Interviewer: The target is the putative ribosomal protein YlxQ from Erysipelotrichales: MSNFLNTLGLASRARKIVTGETLINKIRSNEVHFVIIATDASDNTKKKLTDKCTSYNVDYIITSNIDELSKAVGKNNRVALGIQDAGFAKNLKEKIGG

The starting nanobody, numbered sequentially along its chain, is: QVQLQESGGGLVQAGGSLRLSCAASGYTDGIYYIGWYRQAPGKEREFVAAIRFTTRTEYADSVKGRFTISRDNAKNTVYLQMNSLKPEDTAVYYCAAGVVTSGPEWYWGQGTQVTVSS

Computed backbone of the complex, before any changes:
């Protein structure tokens, strides 16, 4: 998990993370290659994001938590992160489970 | 904990089709991998097909073009559509799930028998 969170930090410093209110729109426009959803996000947020990811064929995972994800990207209260770079997305997926 | 239940196995003639189901229950949020493996008598368990995350599918060479894996997220169910079945496809088929909690964990179903007669 620490290598995963470190890679999130690298992606954030490279400005390859989308979060907040624009995330859904970026998923719709195929600008997001992977979505990470915090385990402690609300059920409504999880359903909304997983439905959108499924509809637009964007890979996702529910893992970590709001505090860890937020700290990894230097933000507050981030329930979900979108990865805007294919290379970072591939790297993150490999760090979860190959 | 994740529990996996396979269904849909049975006896079918060569050239026929079967659809296997793998239903996941329990803590399903962290599932990032669901796959199918099979084991024929006297052989090692071998990979058949898997779906990773939302969209990424993988197939063993021996089943490409004949088997299709798909998922229904509303039911936490993954399907294996098996077409053009051959006697060598005869095996117990197992569902497996990869789950992320504090680290990766792996869960297996009990298996379902598929028998293909000539």
């Amino acid at each position: 998990m620490s290598n995963f969170l470190n890679t999130l930090g690298l992606a954030s410093r490279a400005r390859k993370i989308v979060t907040g209110e624009t995330l859904i729109n970026k998923i719709r426009s195929n600008e997001v290659h992977f979505v990470i959803i915090a385990t402690d996000a609300s059920d409504n947020t999880k359903k909304k994001l997983t439905d959108k990811c499924t509809s637009y064929n964007v890979d996702y995972i529910i893992t970590s938590n709001i505090d860890e994800l937020s700290k990894a990207v230097g933000k507050n209260n981030r329930v979900a992160l979108g990865i805007q770079d294919a290379g970072f997305a591939k790297n993150l997926k490999e760090k979860i489970g190959g | 904990q994740v529990q996996l239940q396979e269904s849909g196995g049975g006896l079918v003639q060569a050239g026929g089709s079967l659809r296997l189901s793998c239903a996941a229950s329990g803590y399903t949020d962290g599932i990032y991998y669901i796959g199918w493996y099979r084991q024929a008598p006297g052989k090692e368990r071998e990979f058949v097909a898997a779906i990773r995350f939302t969209t990424r599918t993988e197939y063993a060479d021996s089943v490409k073009g004949r088997f299709t894996i798909s998922r229904d997220n509303a039911k936490n169910t993954v399907y294996l559509q098996m077409n053009s079945l051959k006697p060598e496809d005869t095996a117990v088929y197992y569902c497996a799930a990869g789950v992320v909690t504090s680290g990766p964990e792996w869960y297996w179903g009990q298996g379902t028998q598929v028998t293909v007669s000539s």

How does it sit?

Designer: In CDR1, D29 forms a salt bridge with target K46, and Y32 lies against target I61, I96 and G97. In CDR2, F53 rests among target F34, D59, K93 and I96, while T54 and T55 hydrogen-bond to the strand edge around target D59. Framework N73 hydrogen-bonds to the target's own T54. All structures and binding effects here are computed, and would need experiments to confirm them.

Interviewer: What does D29R+F53D do to that salt bridge and the contacts of F53?

Designer: The mutant is predicted to bind far worse, with no reliable placement on the target. Arginine could repel target K46, and aspartate would put charge among greasy side chains. Either might be responsible.

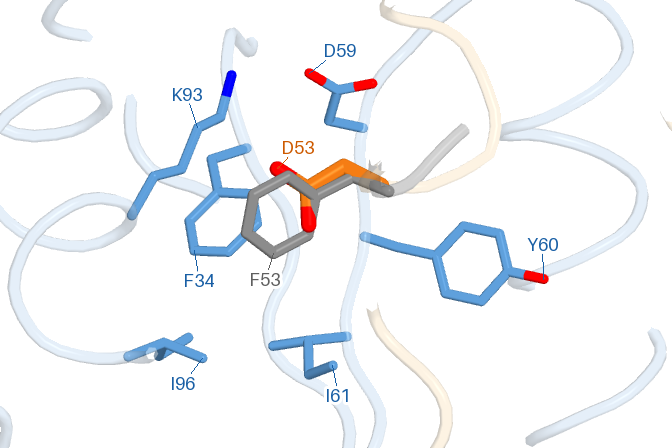
F53D near target F34, D59 and I96, overlaid on the earlier pose, with the old side chain gray, the new one orange and target residues blue. These views use one predicted model apiece and draw its polar contacts as dashes; the text goes by what most predictions agree on, which may be fewer bonds.

Interviewer: And F53V, replacing the ring beside target F34 and I96?

Designer: Predicted affinity falls sharply, and the docking becomes uncertain. Valine is hydrophobic but probably too short to fill the space.

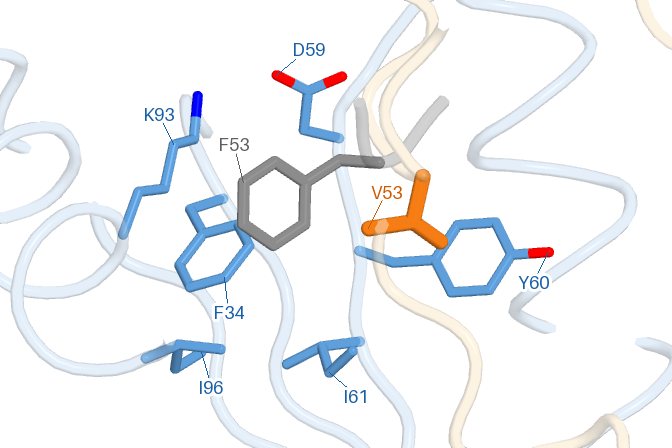
F53V overlaid on the earlier pose, near target F34, I61 and I96.

Interviewer: Y32F+T55N alters the tyrosine on target I61 and I96 and the threonine bonded to target D59. What follows?

Designer: It is computed to be strongly unfavorable, leaving no dependable pose. Losing the tyrosine's polar tip or disturbing the threonine's hydrogen bonds could each explain it.

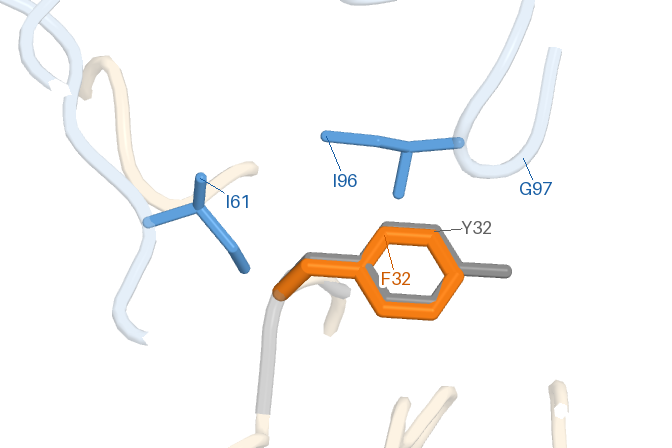
Y32F overlaid on the earlier pose, beside target I61, I96 and G97.

Interviewer: What about F53E, where the ring meets target K93 and D59 as well as F34 and I96?

Designer: That is predicted to impair binding severely, and no clear complex emerges. Glutamate might pair with target K93, but burying it near target D59 probably costs more.

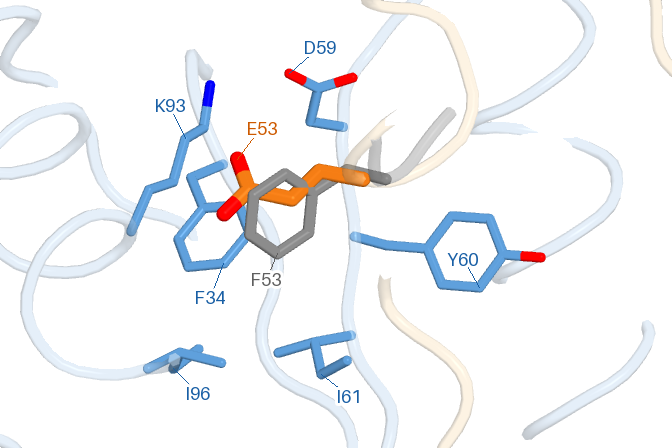
F53E overlaid on the earlier pose, near target F34, D59 and K93.

Interviewer: In G30W+T55F, the glycine grazes target I61 and I62, and the threonine contacts target N57 and D59. How does it fare?

Designer: It is predicted to bind much more weakly, without a settled orientation. Either large ring could crowd the interface, and phenylalanine cannot replace the threonine's hydroxyl.

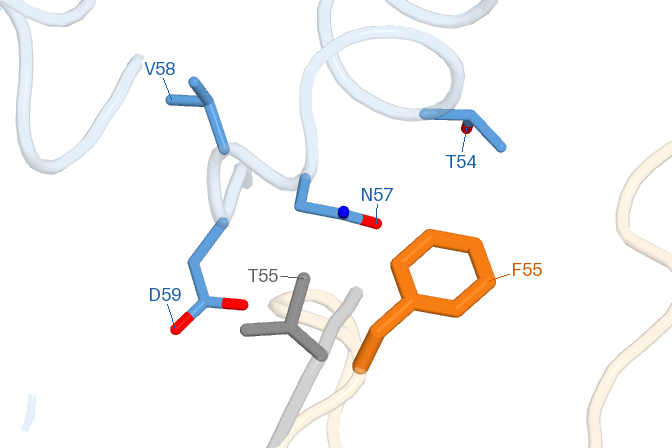
T55F overlaid on the earlier pose, beside target N57 and D59.

Interviewer: How about Y32L, at the contact with target I61, I96 and G97?

Designer: Predicted affinity drops steeply, and the placement is unreliable. Hydrophobicity seems insufficient here; a flat ring may fit these residues better than a branched chain.

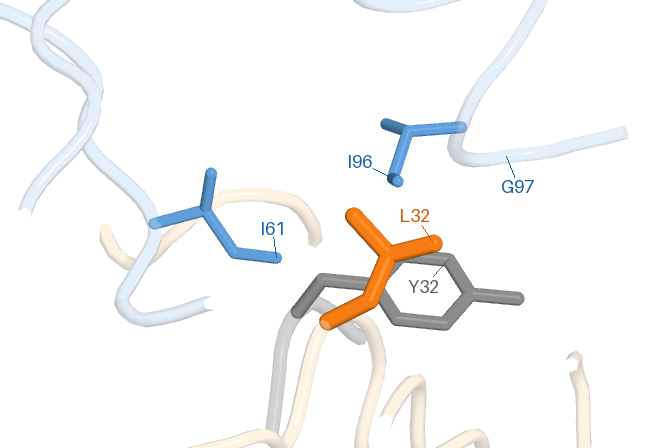
Y32L beside target I61, I96 and G97.

Interviewer: F53W+R56Q changes the ring against target F34 and an arginine that brushes target D59. The result?

Designer: The pair is predicted to bind far worse, with no convincing pose. Tryptophan may be too bulky, though this mutant cannot separate the substitutions.

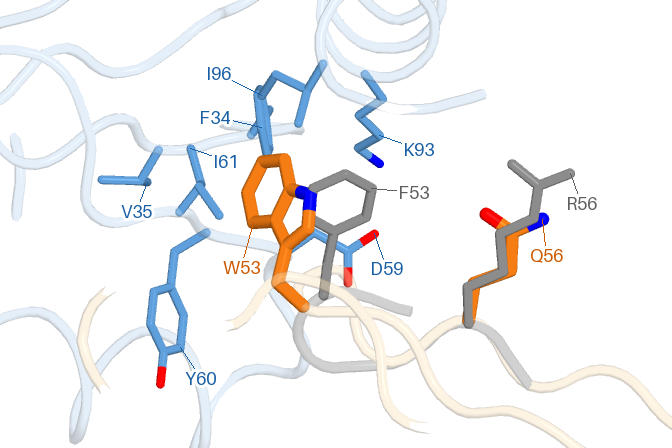
F53W+R56Q overlaid on the earlier pose, near target F34, D59 and K93.

Interviewer: Consider G30A+R52Y. The glycine only skims target I61 and I62, and the arginine target D59, G97 and G98.

Designer: It is computed to be highly unfavorable, and the docking is doubtful. Such light contacts don't explain that, though the loops' shapes might depend on these residues.

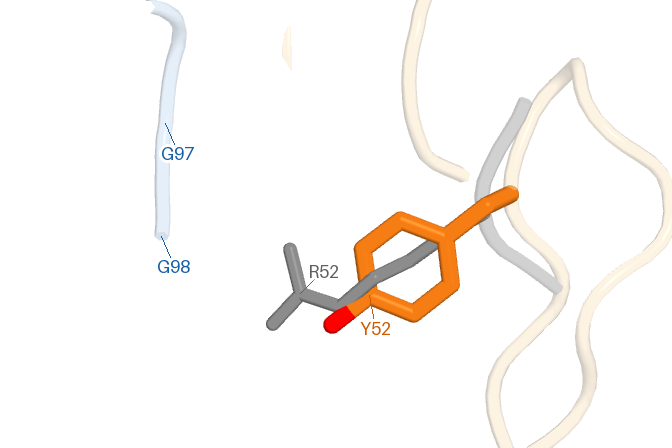
R52Y overlaid on the earlier pose, near target G97 and G98.

Interviewer: F53L+T54K replaces the ring on target F34 and the threonine bonded to the backbone of target V58 and Y60. What happens?

Designer: Predicted affinity falls a long way, with no trustworthy pose. Leucine may underfill the ring's site, or lysine may sit poorly against the strand.

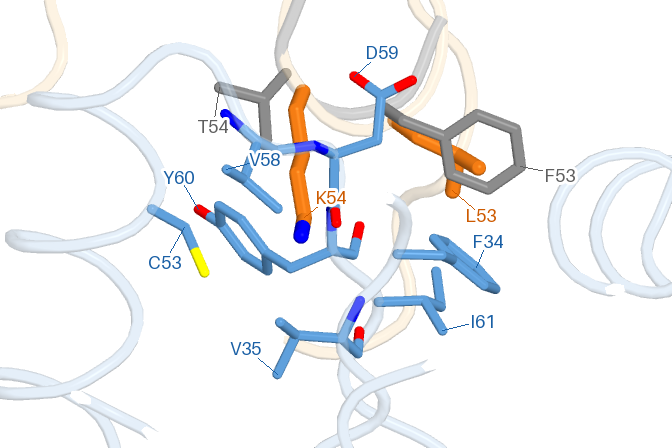
F53L+T54K overlaid on the earlier pose, near target F34, V58 and Y60.

Interviewer: And T55R+V100Q? The threonine bonds to target D59, while the CDR3 valine lightly touches target M1, T63 and I96.

Designer: The mutant is predicted to bind much worse, and its position is unresolved. Arginine complements target D59 in charge but may be too long for this close contact. Glutamine's share is unknown.

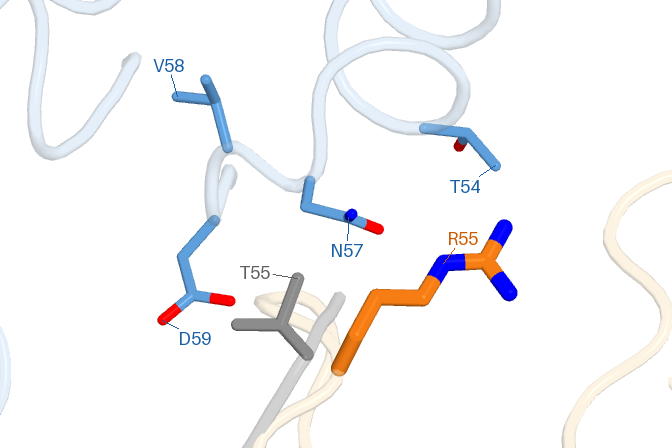
T55R overlaid on the earlier pose, beside target N57 and D59.

Interviewer: What of D29L, at the salt bridge to target K46 and the contact with target I62?

Designer: It is predicted to bind more tightly and becomes the incumbent. Leucine lies against target T50 and I62, and binder V100 and T101 gain backbone hydrogen bonds to target T63 and S64. Binder T54 loses its bond to target V58, and T55 loosens from target N57 and D59. The nanobody seems to shift, so CDR3 may matter as much as the leucine itself.

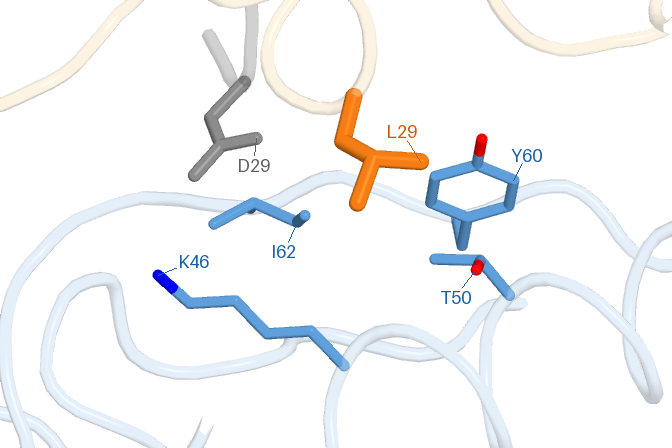
D29L among target K46, T50 and I62.

Interviewer: On that incumbent, how does Y32N affect the contact with target I61 and I96?

Designer: It is predicted to impair binding, and the pose becomes uncertain. Asparagine probably covers too little of the isoleucines.

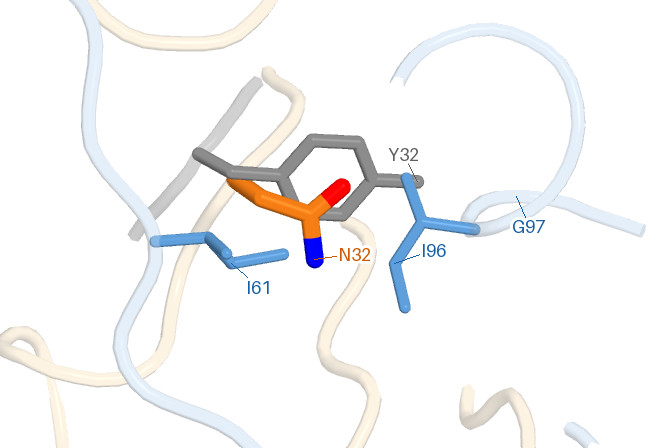
Y32N beside target I61, I96 and G97.

Interviewer: Take F53Q+T55H. The ring now touches target F34, D59, I61 and K93, and the threonine only grazes target N57 and D59.

Designer: Predicted affinity falls heavily, with no credible docking. Losing the ring could suffice, judging by F53V and F53E, but histidine may contribute.

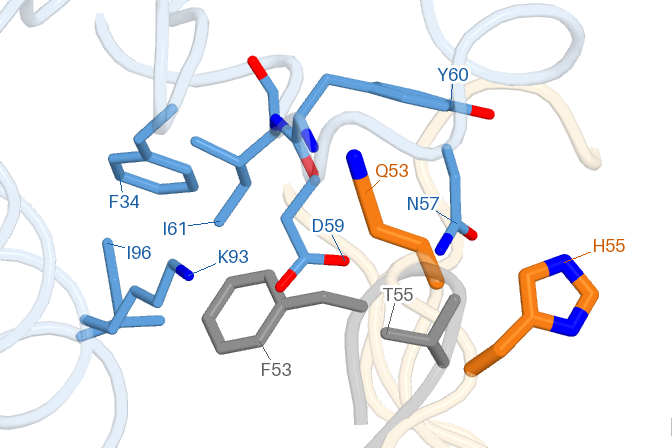
F53Q+T55H overlaid on the earlier pose, near target F34, N57 and D59.

Interviewer: In T54Q+V100A, the threonine bonds to target D59 and leans on target Y60, and the valine's backbone bonds to target T63. How does that go?

Designer: This mutant is predicted to bind better, so both substitutions carry forward. Glutamine reaches the backbone of target C53 and V58, lies along target D59 and Y60, and keeps the main-chain bond to target D59. Alanine preserves the bond to target T63. The longer reach may help, but neither substitution is isolated.

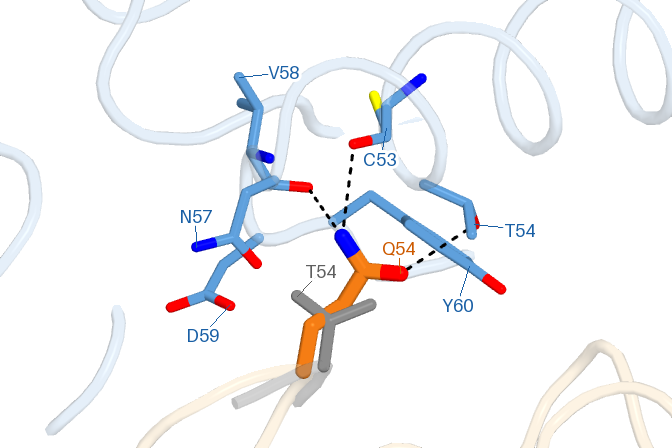
T54Q among target C53, V58, D59 and Y60.

Interviewer: What about L29D+Y32H, where leucine touches target T50 and I62, and tyrosine target I61, I96 and G97?

Designer: Predicted affinity rises, making this the incumbent. Aspartate restores the salt bridge to target K46, and histidine keeps a ring on target I61 and I96. Since leucine was favored earlier, aspartate's value may depend on its neighbors, or histidine may supply the gain.

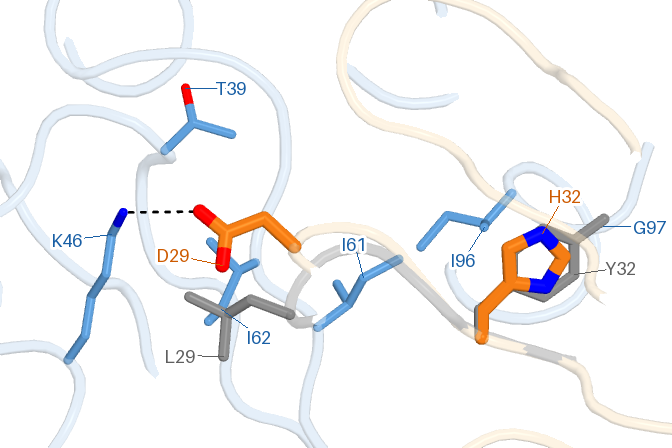
L29D+Y32H near target K46, I61 and I96, with the old binder overlaid on the new pose.

Interviewer: How does D29N+H32Q fare, changing the partner of target K46 and the ring on target I61 and I96?

Designer: It is computed to be very unfavorable, with no stable placement. The amides provide neither a charge nor a ring, and either loss could count.

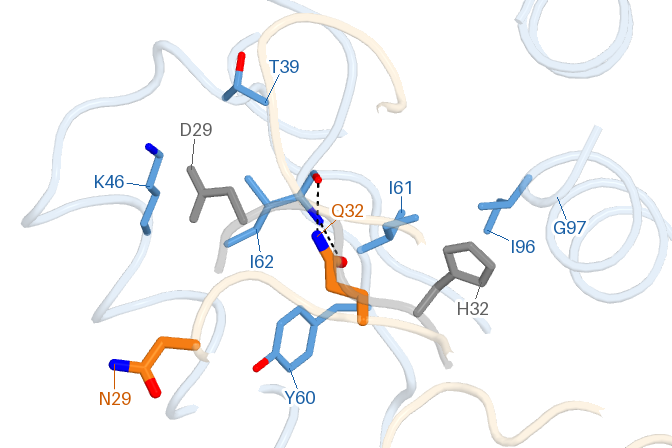
D29N+H32Q near target K46, I61 and I96.

Interviewer: And D29W alone, in place of the aspartate by target K46 and I62?

Designer: It is predicted to bind more weakly. Tryptophan lies against target K46, K47 and I62, but that surface apparently doesn't repay the lost salt bridge.

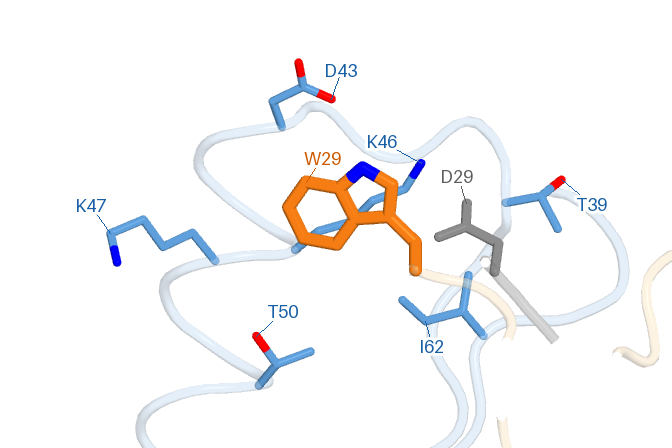
D29W among target K46, K47 and I62.

Interviewer: In Q54L+R56Q, the glutamine currently bonds to target D59 and Y60, and the arginine has no lasting contact. What is the effect?

Designer: It is predicted to improve binding and replaces the incumbent. Leucine rests on target N57 and retains the main-chain bond to target D59, while Q56 brushes target D59 and K93. So position 54 can do without side-chain hydrogen bonds. Removing a positive charge near target K93 might also help, but the credit cannot be divided.

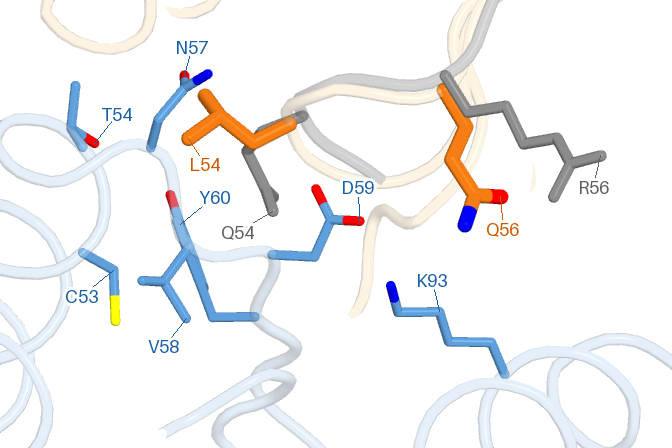
Q54L+R56Q near target N57, D59, Y60 and K93.

Interviewer: What does D29F+H32Y do to the salt bridge with target K46 and the contact with target I61 and I96?

Designer: The mutant is predicted to bind worse. Phenylalanine meets target K47 and I62, tyrosine covers target I61 and I96, and binder L54 gains contact with target Y60. However, binder G30 loses its backbone bond to target I62, and T55 its packing against target N57 and D59. The larger rings may push the loops out of register.

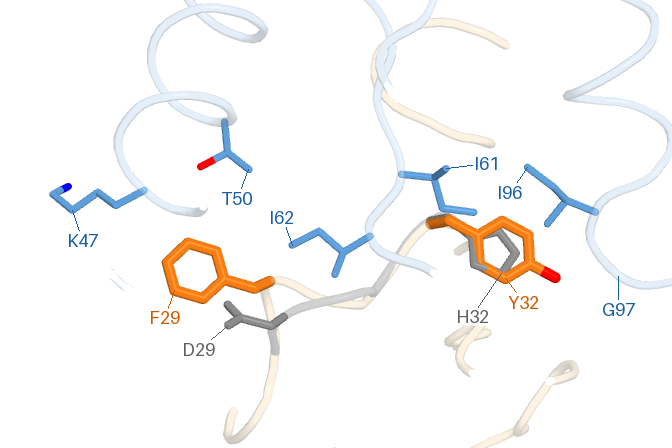
D29F+H32Y near target K47, I61 and I62, with the old binder overlaid on the new pose.

Interviewer: Which design comes out best overall?

Designer: The one carrying Y32H+T54L+R56Q+V100A, which is predicted to bind far better than the start, with a confidently modelled interface: QVQLQESGGGLVQAGGSLRLSCAASGYTDGIHYIGWYRQAPGKEREFVAAIRFLTQTEYADSVKGRFTISRDNAKNTVYLQMNSLKPEDTAVYYCAAGVATSGPEWYWGQGTQVTVSS

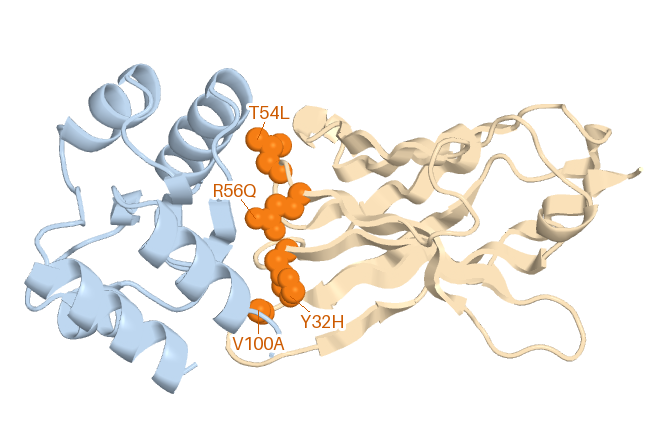
The final complex, with the target pale blue, the binder pale orange and the side chains that differ from the start as orange spheres.

Interviewer: What does this target want from a binder?

Designer: The predictions favor a phenylalanine at binder position 53, against target F34, I61 and I96, and a ring at 32, histidine or tyrosine, over target I61 and I96. Position 29 suits aspartate paired with target K46, or leucine in some settings.

They also favor backbone hydrogen bonds along the target's exposed chain: binder G30 to target I62, L54 and T55 to target D59, and A100 and T101 to target T63 and S64. Binder R52 and N73 add bonds to target K93 and T54. Position 54 accepts glutamine or leucine.

They disfavor small or charged residues at 53, leucine or asparagine at 32, and large aromatics at 29. Binder G30, R52 and T55 are safest kept, although they were only changed alongside other substitutions.